Interviewer: What is the starting design, and how does it sit on its target?

The target is the bacterial mitomycin resistance protein McrB: MNPDKVQRSKLNTLTDLPNVGKAVAEDLGLLGITQPQDLAGQDAYEMYDRLCSLTATRHDPCMIDIFLSLVDFMQGNEPKPWWHFTEQRKAVLADKHSGFK

The binder is an antibody Fv: VH: QVQLVQSGAEVKKPGASVKVSCKASGYTFTGYLMHWVRQAPGQGLEWMGYIKPISGKTSYHQNFKDRVTMTRDTSISTAYMELSRLRSDDTAVYYCARFDPADGQATGFDIWGQGTTVTVSS VL: DIVMSQSPSSLSASVGDRVTITCKSSQSLLSEYSGKNALAWYQQKPGKSPKLLIYWASNRASGVPDRFSGSGSGTDFTLTISSLQPEDFATYYCQQNWNGITFGQGTKLEIK

Structure prediction before any mutation:
């Protein structure tokens, strides 16, 4: 759903979440996430890695940004577009690579 | 009891098609990817692709993309693999296998069908 | 495809022996996000379907005896059977799921 249309009081299905369409909802289902409450305590990077592992596919990194937006929203923050998390993700990856001299 | 039961052995001529079925029981069929893996006599395992049972979307290995069709019927918890334009080197045992996606559980082929022998001979 | 190379192709051992099988991948299977390796081990007995032994390189699947262990990271992996039993006569396969799915060529273990 477009983040601008998300209503916290009407979270019945996964597609009621910010940045979640039918394709993302199916992928969340593969991770054992079938309702919005199942996102509690999840780690976006671990979710991405599990999705890649079970589908045997290196998904587009913007999927991490979508998962970051979901975890952030379920912590009580306002719904945001997934691309607001891209800089955060790139900074995390840059730190890991600089540590591998 | 979680199990995958496949259709019986098939003998085909070159150029024909074969359709193998895989009936799931004891788990939620739509919650797991269903993969197909084959094994030629005396050879190793070769991955063919998977189907997402909930949507019917598929992902095929490039070697089979032009000849394989994977489908399912969710009302009877059954997956199907059809291989067309058969050649003698398609002679193999064909397996369906479930890949366990759940967090904290095994990420691998945890349940396999018994296998379906397909023999292609002229 | 990611190539998976097993060594040895076959071996013979006695009951009670410690057995080691290696698997090498043509590229790293290590996730920079989780530190887990996309590598599994299977046992296959003649005329039977494969059985999952190890996932994520080192985790034993449910019901697998603790004489089976997996180790390694990145490109080099090892399956160890600490005390070989008569029922361990089988072919063993490694498998990657980093990108696509590829199996090693197999290692046939024969009991003397």
């Amino acid at each position: 759903m477009n983040p601008d249309k998300v209503q916290r009081s009407k979270l019945n299905t996964l597609t009621d979440l910010p940045n979640v369409g039918k394709a993302v909802a199916e992928d969340l289902g593969l991770l054992g996430i079938t309702q919005p409450q199942d996102l509690a305590g999840q780690d976006a990077y671990e979710m991405y890695d599990r999705l890649c592992s079970l589908t045997a596919t290196r998904h587009d990194p913007c999927m991490i940004d979508i998962f970051l937006s979901l975890v952030d929203f379920m912590q009580g923050n306002e719904p945001k577009p997934w691309w607001h998390f891209t800089e955060q993700r790139k900074a995390v990856l840059a730190d890991k690579h600089s540590g591998f001299k | 009891q979680v199990q995958l039961v496949q259709s019986g052995a098939e003998v085909k001529k070159p150029g024909a098609s074969v359709k193998v079925s895989c009936k799931a029981s004891g788990y939620t069929f739509t919650g797991y990817l269903m993969h197909w893996v084959r094994q030629a006599p005396g050879q190793g395992l070769e991955w063919m692709g998977y189907i997402k049972p909930i949507s019917g979307k598929t992902s095929y290995h490039q070697n089979f993309k032009d000849r394989v069709t994977m489908t399912r019927d969710t009302s009877i918890s059954t997956a199907y693999m059809e291989l067309s334009r058969l050649r003698s080197d398609d002679t193999a045992v064909y397996y369906c296998a479930r890949f366990d996606p759940a967090d904290g559980q095994a990420t691998g082929f945890d349940i396999w069908g018994q296998g379906t022998t397909v023999t292609v001979s002229s | 495809d990611i190539v998976m190379s097993q060594s040895p192709s076959s071996l013979s051992a006695s009951v009670g022996d410690r057995v080691t099988i290696t698997c090498k991948s043509s590229q790293s299977l290590l996730s920079e996000y989780s530190g887990k390796n996309a590598l599994a081990w299977y046992q296959q007995k003649p005329g039977k379907s494969p059985k999952l032994l190890i996932y994520w390189a080192s985790n034993r699947a449910s019901g697998v005896p603790d004489r089976f262990s997996g180790s390694g990271s990145g490109t080099d992996f090892t399956l160890t059977i600490s005390s070989l039993q008569p029922e361990d006569f089988a072919t063993y396969y490694c498998q990657q799921n980093w990108n696509g799915i590829t199996f090693g060529q197999g290692t046939k273990l024969e009991i003397k």

Designer: All structures and outcomes here are computed, not measured. Numbering is sequential along each chain.

Heavy Leu33, Tyr50 and Phe99 cover a patch formed by target Leu30, Leu54 and Thr55, while heavy Lys52 and Ser55 meet target Asp27 and Glu26. In CDR-L1, light Ser31 and Ser34 hydrogen-bond to target Asp49, and light Tyr33 lies against target Tyr45, Tyr48, Ile64 and Leu93. CDR-L3 follows a target helix into a loop, touching Ser53, Ala56 and Arg58.

Interviewer: What does heavy K52E + light G100S do?

Designer: The modelled interface deteriorates sharply. Heavy Lys52 in CDR-H2 forms a salt bridge with target Asp27. Glutamate loses it and, though touching target Leu30, puts a negative charge near target Glu26. Light position 100 keeps its backbone hydrogen bond to target Ala56. Charge reversal is the likelier cause, but the mutations are not separated.

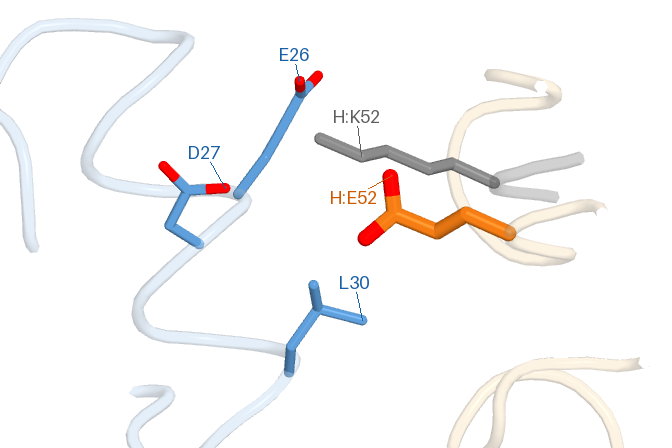
Heavy K52E is shown with the old side chain in gray, the new one in orange, and target Glu26, Asp27 and Leu30 in blue. Dashes in these pictures mark polar contacts in a single prediction; a bond that most other predictions lack is treated as absent in the text.

Interviewer: And heavy L33Y, in CDR-H1?

Designer: It ranks far worse than the parent sequence. Leucine nestles against target Leu30, Leu54 and Thr55, whereas the tyrosine mutant cannot be placed reliably. This largely nonpolar patch may lack room for a ring with a polar tip.

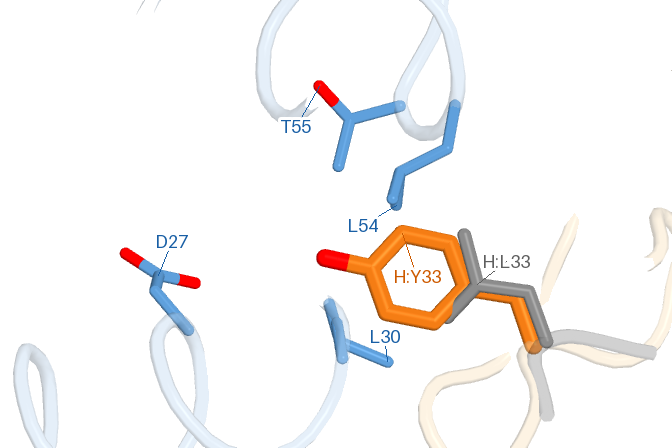
Heavy L33Y is overlaid on the parent's pose beside target Asp27, Leu30, Leu54 and Thr55.

Interviewer: How does light S34K fare?

Designer: It is computed to be unfavorable. Serine touches and hydrogen-bonds to target Asp49, while lysine finds no lasting partner. A positive charge might seem suited to aspartate, but the long, flexible side chain probably overshoots it.

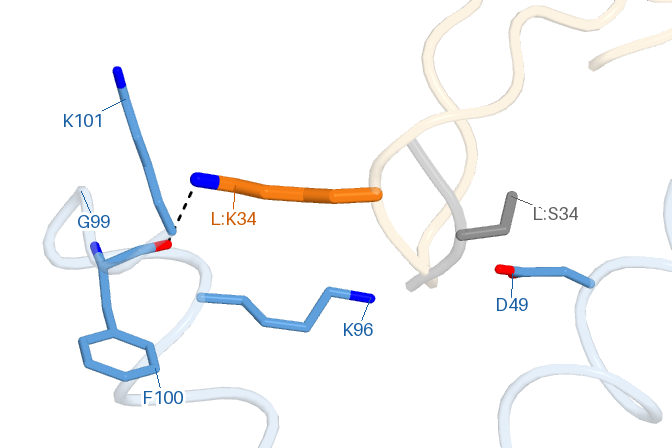
Light S34K appears with target Asp49, Lys96, Gly99, Phe100 and Lys101.

Interviewer: What about light S34T + N97S?

Designer: The modelled interface improves, and this mutant becomes the parent sequence. Light Thr34 keeps the hydrogen bond to target Asp49 and, with its extra methyl group, now rests on target Tyr45. In CDR-L3, the smaller Ser97 hydrogen-bonds to target Ser53, as asparagine does, and also fits against it.

Elsewhere, heavy His35 bonds to the backbone of target Leu54, heavy Trp47 meets target Ala56, and the light Trp98 backbone bonds to target Arg58, although light Tyr33 leaves target Tyr48. This suggests closer seating, for which neither mutation can take sole credit.

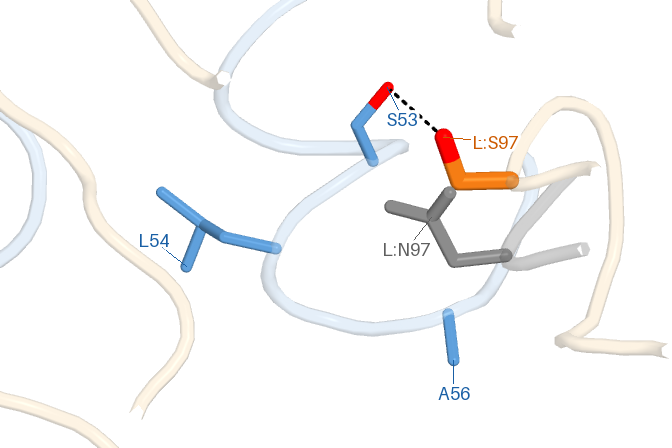
Light N97S is drawn with target Ser53, Leu54 and Ala56.

Interviewer: What happens with light K36R, in CDR-L1?

Designer: The ranking is essentially unchanged, so lysine stays. Both residues form a salt bridge with target Glu46, and arginine's added packing there brings no evident benefit.

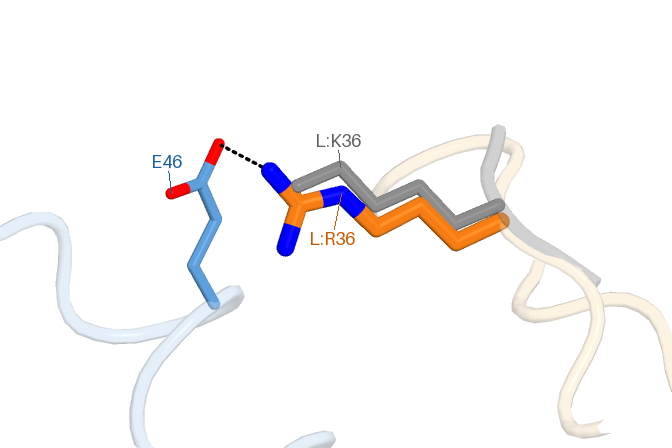
Light K36R is shown beside target Glu46.

Interviewer: And heavy K52S + light T34Y?

Designer: That mutant is far inferior by the score and has no dependable pose. It removes the lysine that pairs with target Asp27 and the threonine that meets target Tyr45 and Asp49. Lost charge, added bulk or both could be responsible.

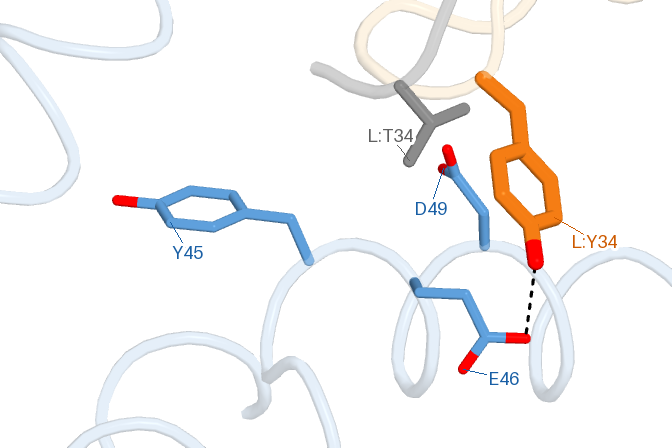
Light T34Y appears with target Tyr45, Glu46 and Asp49.

Interviewer: How does light Y33F compare?

Designer: It ranks worse. In the parent sequence, tyrosine contacts target Tyr45, Ile64, Arg89 and Leu93, and its backbone bonds to target Lys96. Phenylalanine retains only Tyr45 and Leu93. Several heavy-chain contacts with target Leu54 and Ala56 also disappear, despite gains such as a bond from heavy Tyr50 to the target Thr55 backbone. Removing the hydroxyl may shift how the ring, and with it the Fv, sits.

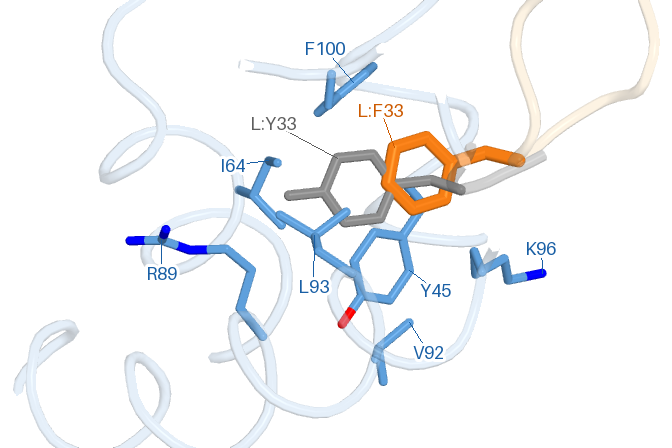
Light Y33F is drawn among target Tyr45, Ile64, Arg89, Val92, Leu93, Lys96 and Phe100.

Interviewer: What does heavy P101G do in CDR-H3?

Designer: It is computed to be favorable and joins the parent sequence. Proline leans on target Leu30 and Leu54, whereas glycine makes a backbone hydrogen bond to target Arg50. Glycine's flexibility plausibly lets the loop adjust. The gain comes even though heavy Asp103 now lies near the like-charged target Glu46.

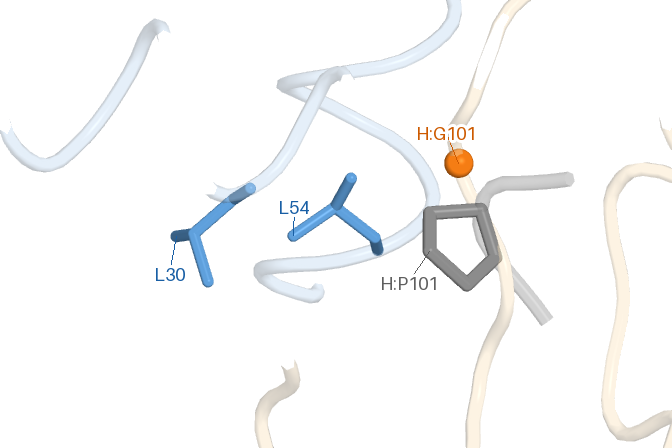
Heavy P101G is shown with target Leu30 and Leu54.

Interviewer: What about light E32F + K36R?

Designer: The modelled interface deteriorates. Light Glu32 hydrogen-bonds to target His97, which phenylalanine merely rests against. The salt bridge to target Glu46 survives, but light Tyr33 loses its backbone bond to target Lys96, and light Trp56 loses contact with target Asp49. Since K36R alone is neutral in an earlier parent, suspicion falls on losing the glutamate.

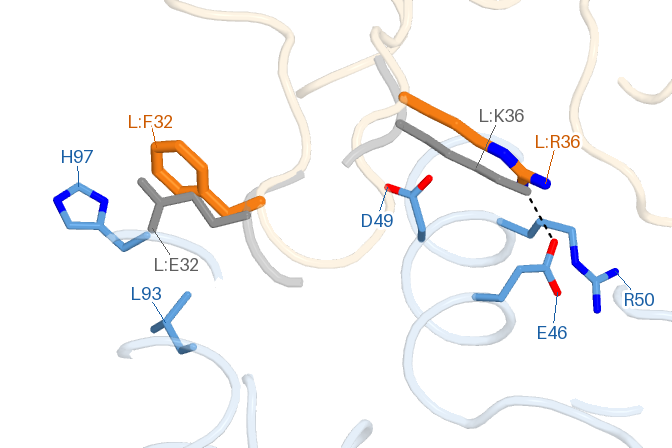
Light E32F + K36R appears with target Glu46, Asp49, Arg50, Leu93 and His97.

Interviewer: And light K36H?

Designer: It ranks about level with the parent sequence and is not kept. Histidine only grazes target Glu46, so lysine's salt bridge there seems to contribute little.

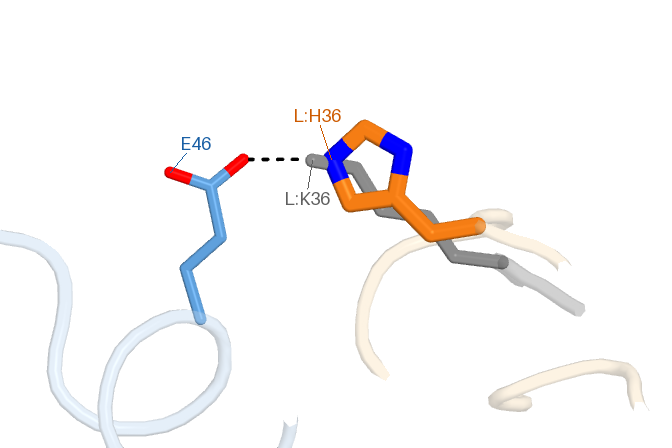
Light K36H is drawn beside target Glu46.

Interviewer: How does heavy L33W + F99S fare?

Designer: It is computed to be strongly unfavorable. Heavy Leu33 covers target Leu30, Leu54 and Thr55, and heavy Phe99 in CDR-H3 covers target Ser53 and Leu54. The mutant's placement is too uncertain to assign contacts. Tryptophan may crowd the patch, as suspected for tyrosine, while serine would remove nonpolar surface.

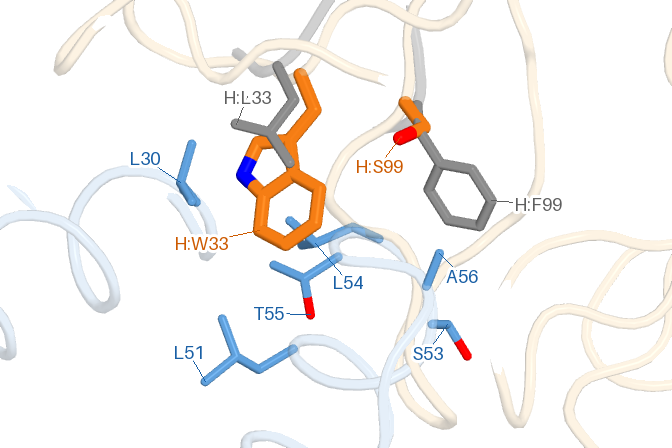
Heavy L33W + F99S is overlaid on the parent's pose with target Leu30, Leu51, Ser53, Leu54, Thr55 and Ala56.

Interviewer: What happens with light S31G + Y33P?

Designer: The result is roughly a tie, and the parent sequence stands. Glycine gives up serine's hydrogen bond to target Asp49, scarcely reaching that residue. Proline keeps target Tyr45 but trades tyrosine's other contacts for packing against target Val92 and Lys96, and light Glu32 also reaches that lysine. The new contacts may offset the losses.

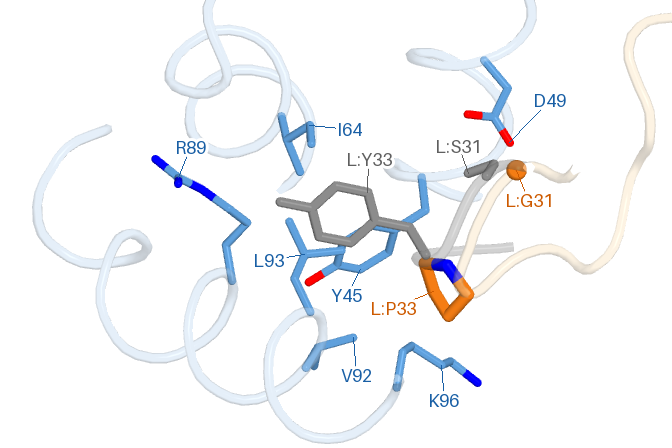
Light S31G + Y33P is shown with target Tyr45, Asp49, Ile64, Arg89, Val92, Leu93 and Lys96.

Interviewer: And light I101Q, in CDR-L3?

Designer: It is computed to be about neutral, so isoleucine remains. Both side chains lie against target Ala56. Glutamine adds a hydrogen bond to the target Ser53 backbone, perhaps only repaying the cost of taking its amide out of water.

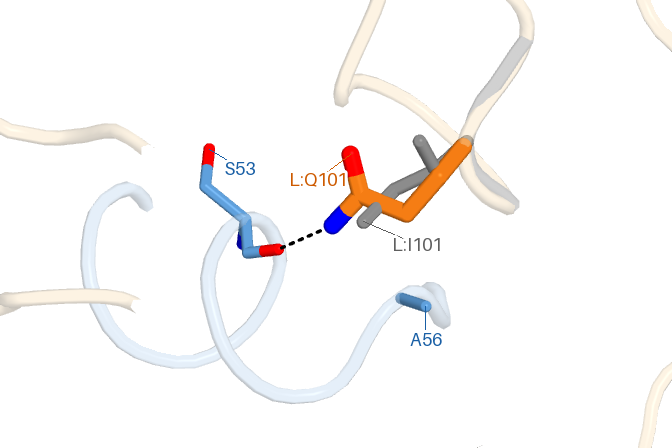
Light I101Q appears with target Ser53 and Ala56.

Interviewer: What does heavy D103E do in CDR-H3?

Designer: The modelled interface holds steady, and the mutation is not adopted. Either acid touches target Gln42 and sits near target Glu46, so lengthening the side chain leaves the charge mismatch in place. Light Tyr33 loses its backbone bond to target Lys96 without apparent cost.

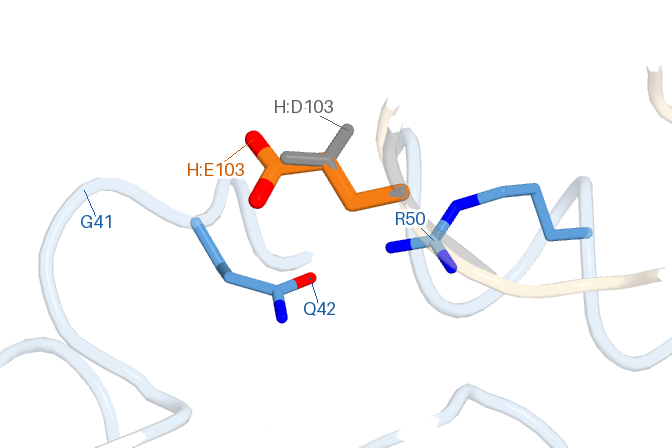
Heavy D103E is drawn with target Gly41, Gln42 and Arg50.

Interviewer: And heavy D103K?

Designer: This mutant is superior by the score and becomes the parent sequence. Lysine keeps the contact with target Gln42, hydrogen-bonds to the target Gly41 backbone and removes the like-charge pairing with target Glu46. Heavy Lys52 and Ser55 also gain contacts with target Glu26, while light Tyr33 loses its bond to target Lys96. Given glutamate's neutral result, charge and the new bond are likelier explanations than length alone.

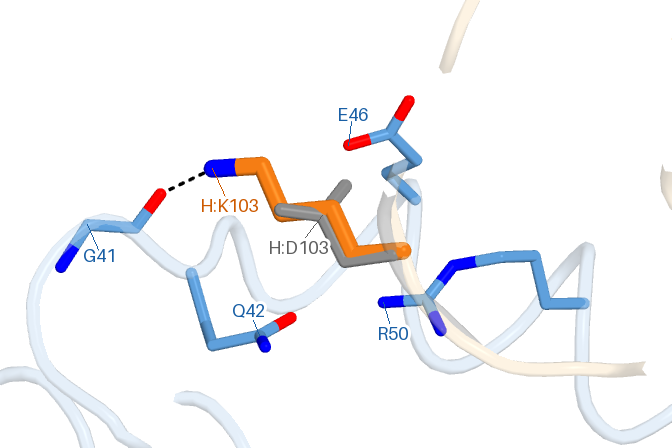
Heavy D103K is shown with target Gly41, Gln42, Glu46 and Arg50.

Interviewer: Which design ranks best overall?

Designer: The one carrying heavy P101G + D103K and light S34T + N97S. It ranks far better than the start, and its interface is predicted with confidence.

Its sequence is: VH: QVQLVQSGAEVKKPGASVKVSCKASGYTFTGYLMHWVRQAPGQGLEWMGYIKPISGKTSYHQNFKDRVTMTRDTSISTAYMELSRLRSDDTAVYYCARFDGAKGQATGFDIWGQGTTVTVSS VL: DIVMSQSPSSLSASVGDRVTITCKSSQSLLSEYTGKNALAWYQQKPGKSPKLLIYWASNRASGVPDRFSGSGSGTDFTLTISSLQPEDFATYYCQQSWNGITFGQGTKLEIK

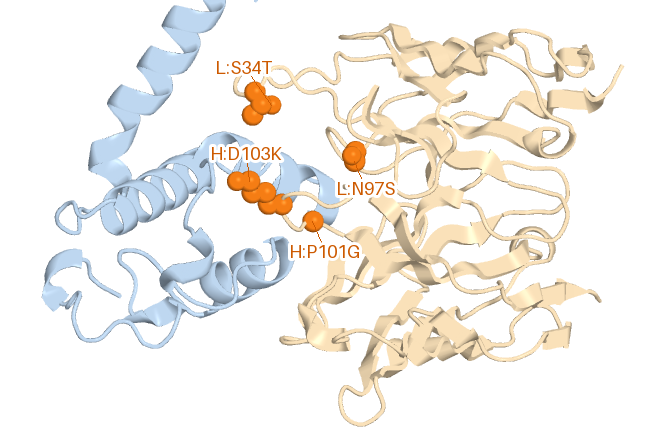
The final complex has the target in pale blue, the binder in pale orange, and side chains that differ from the start as orange spheres.

Interviewer: What does this target want from a binder?

Designer: The predictions favor nonpolar cover around target Leu54, supplied by heavy Leu33 and Phe99. They favor lysine at heavy 52 and 103, near the target's acidic residues, and a flexible glycine at heavy 101.

On the light chain, they favor the small hydroxyl-bearing pair Thr34 and Ser97, facing target Asp49 and Ser53. Light 33 does better with tyrosine than phenylalanine, although proline is tolerated alongside light Gly31, and light Glu32 appears worth keeping opposite target His97. Light 36 accepts arginine or histidine, and light 101 accepts glutamine.

They argue against lysine at light 34 and large aromatics at heavy 33. With less certainty, because the evidence comes from paired mutations, they also argue against tyrosine at light 34, shrinking heavy Phe99, and removing or reversing the positive charge at heavy 52.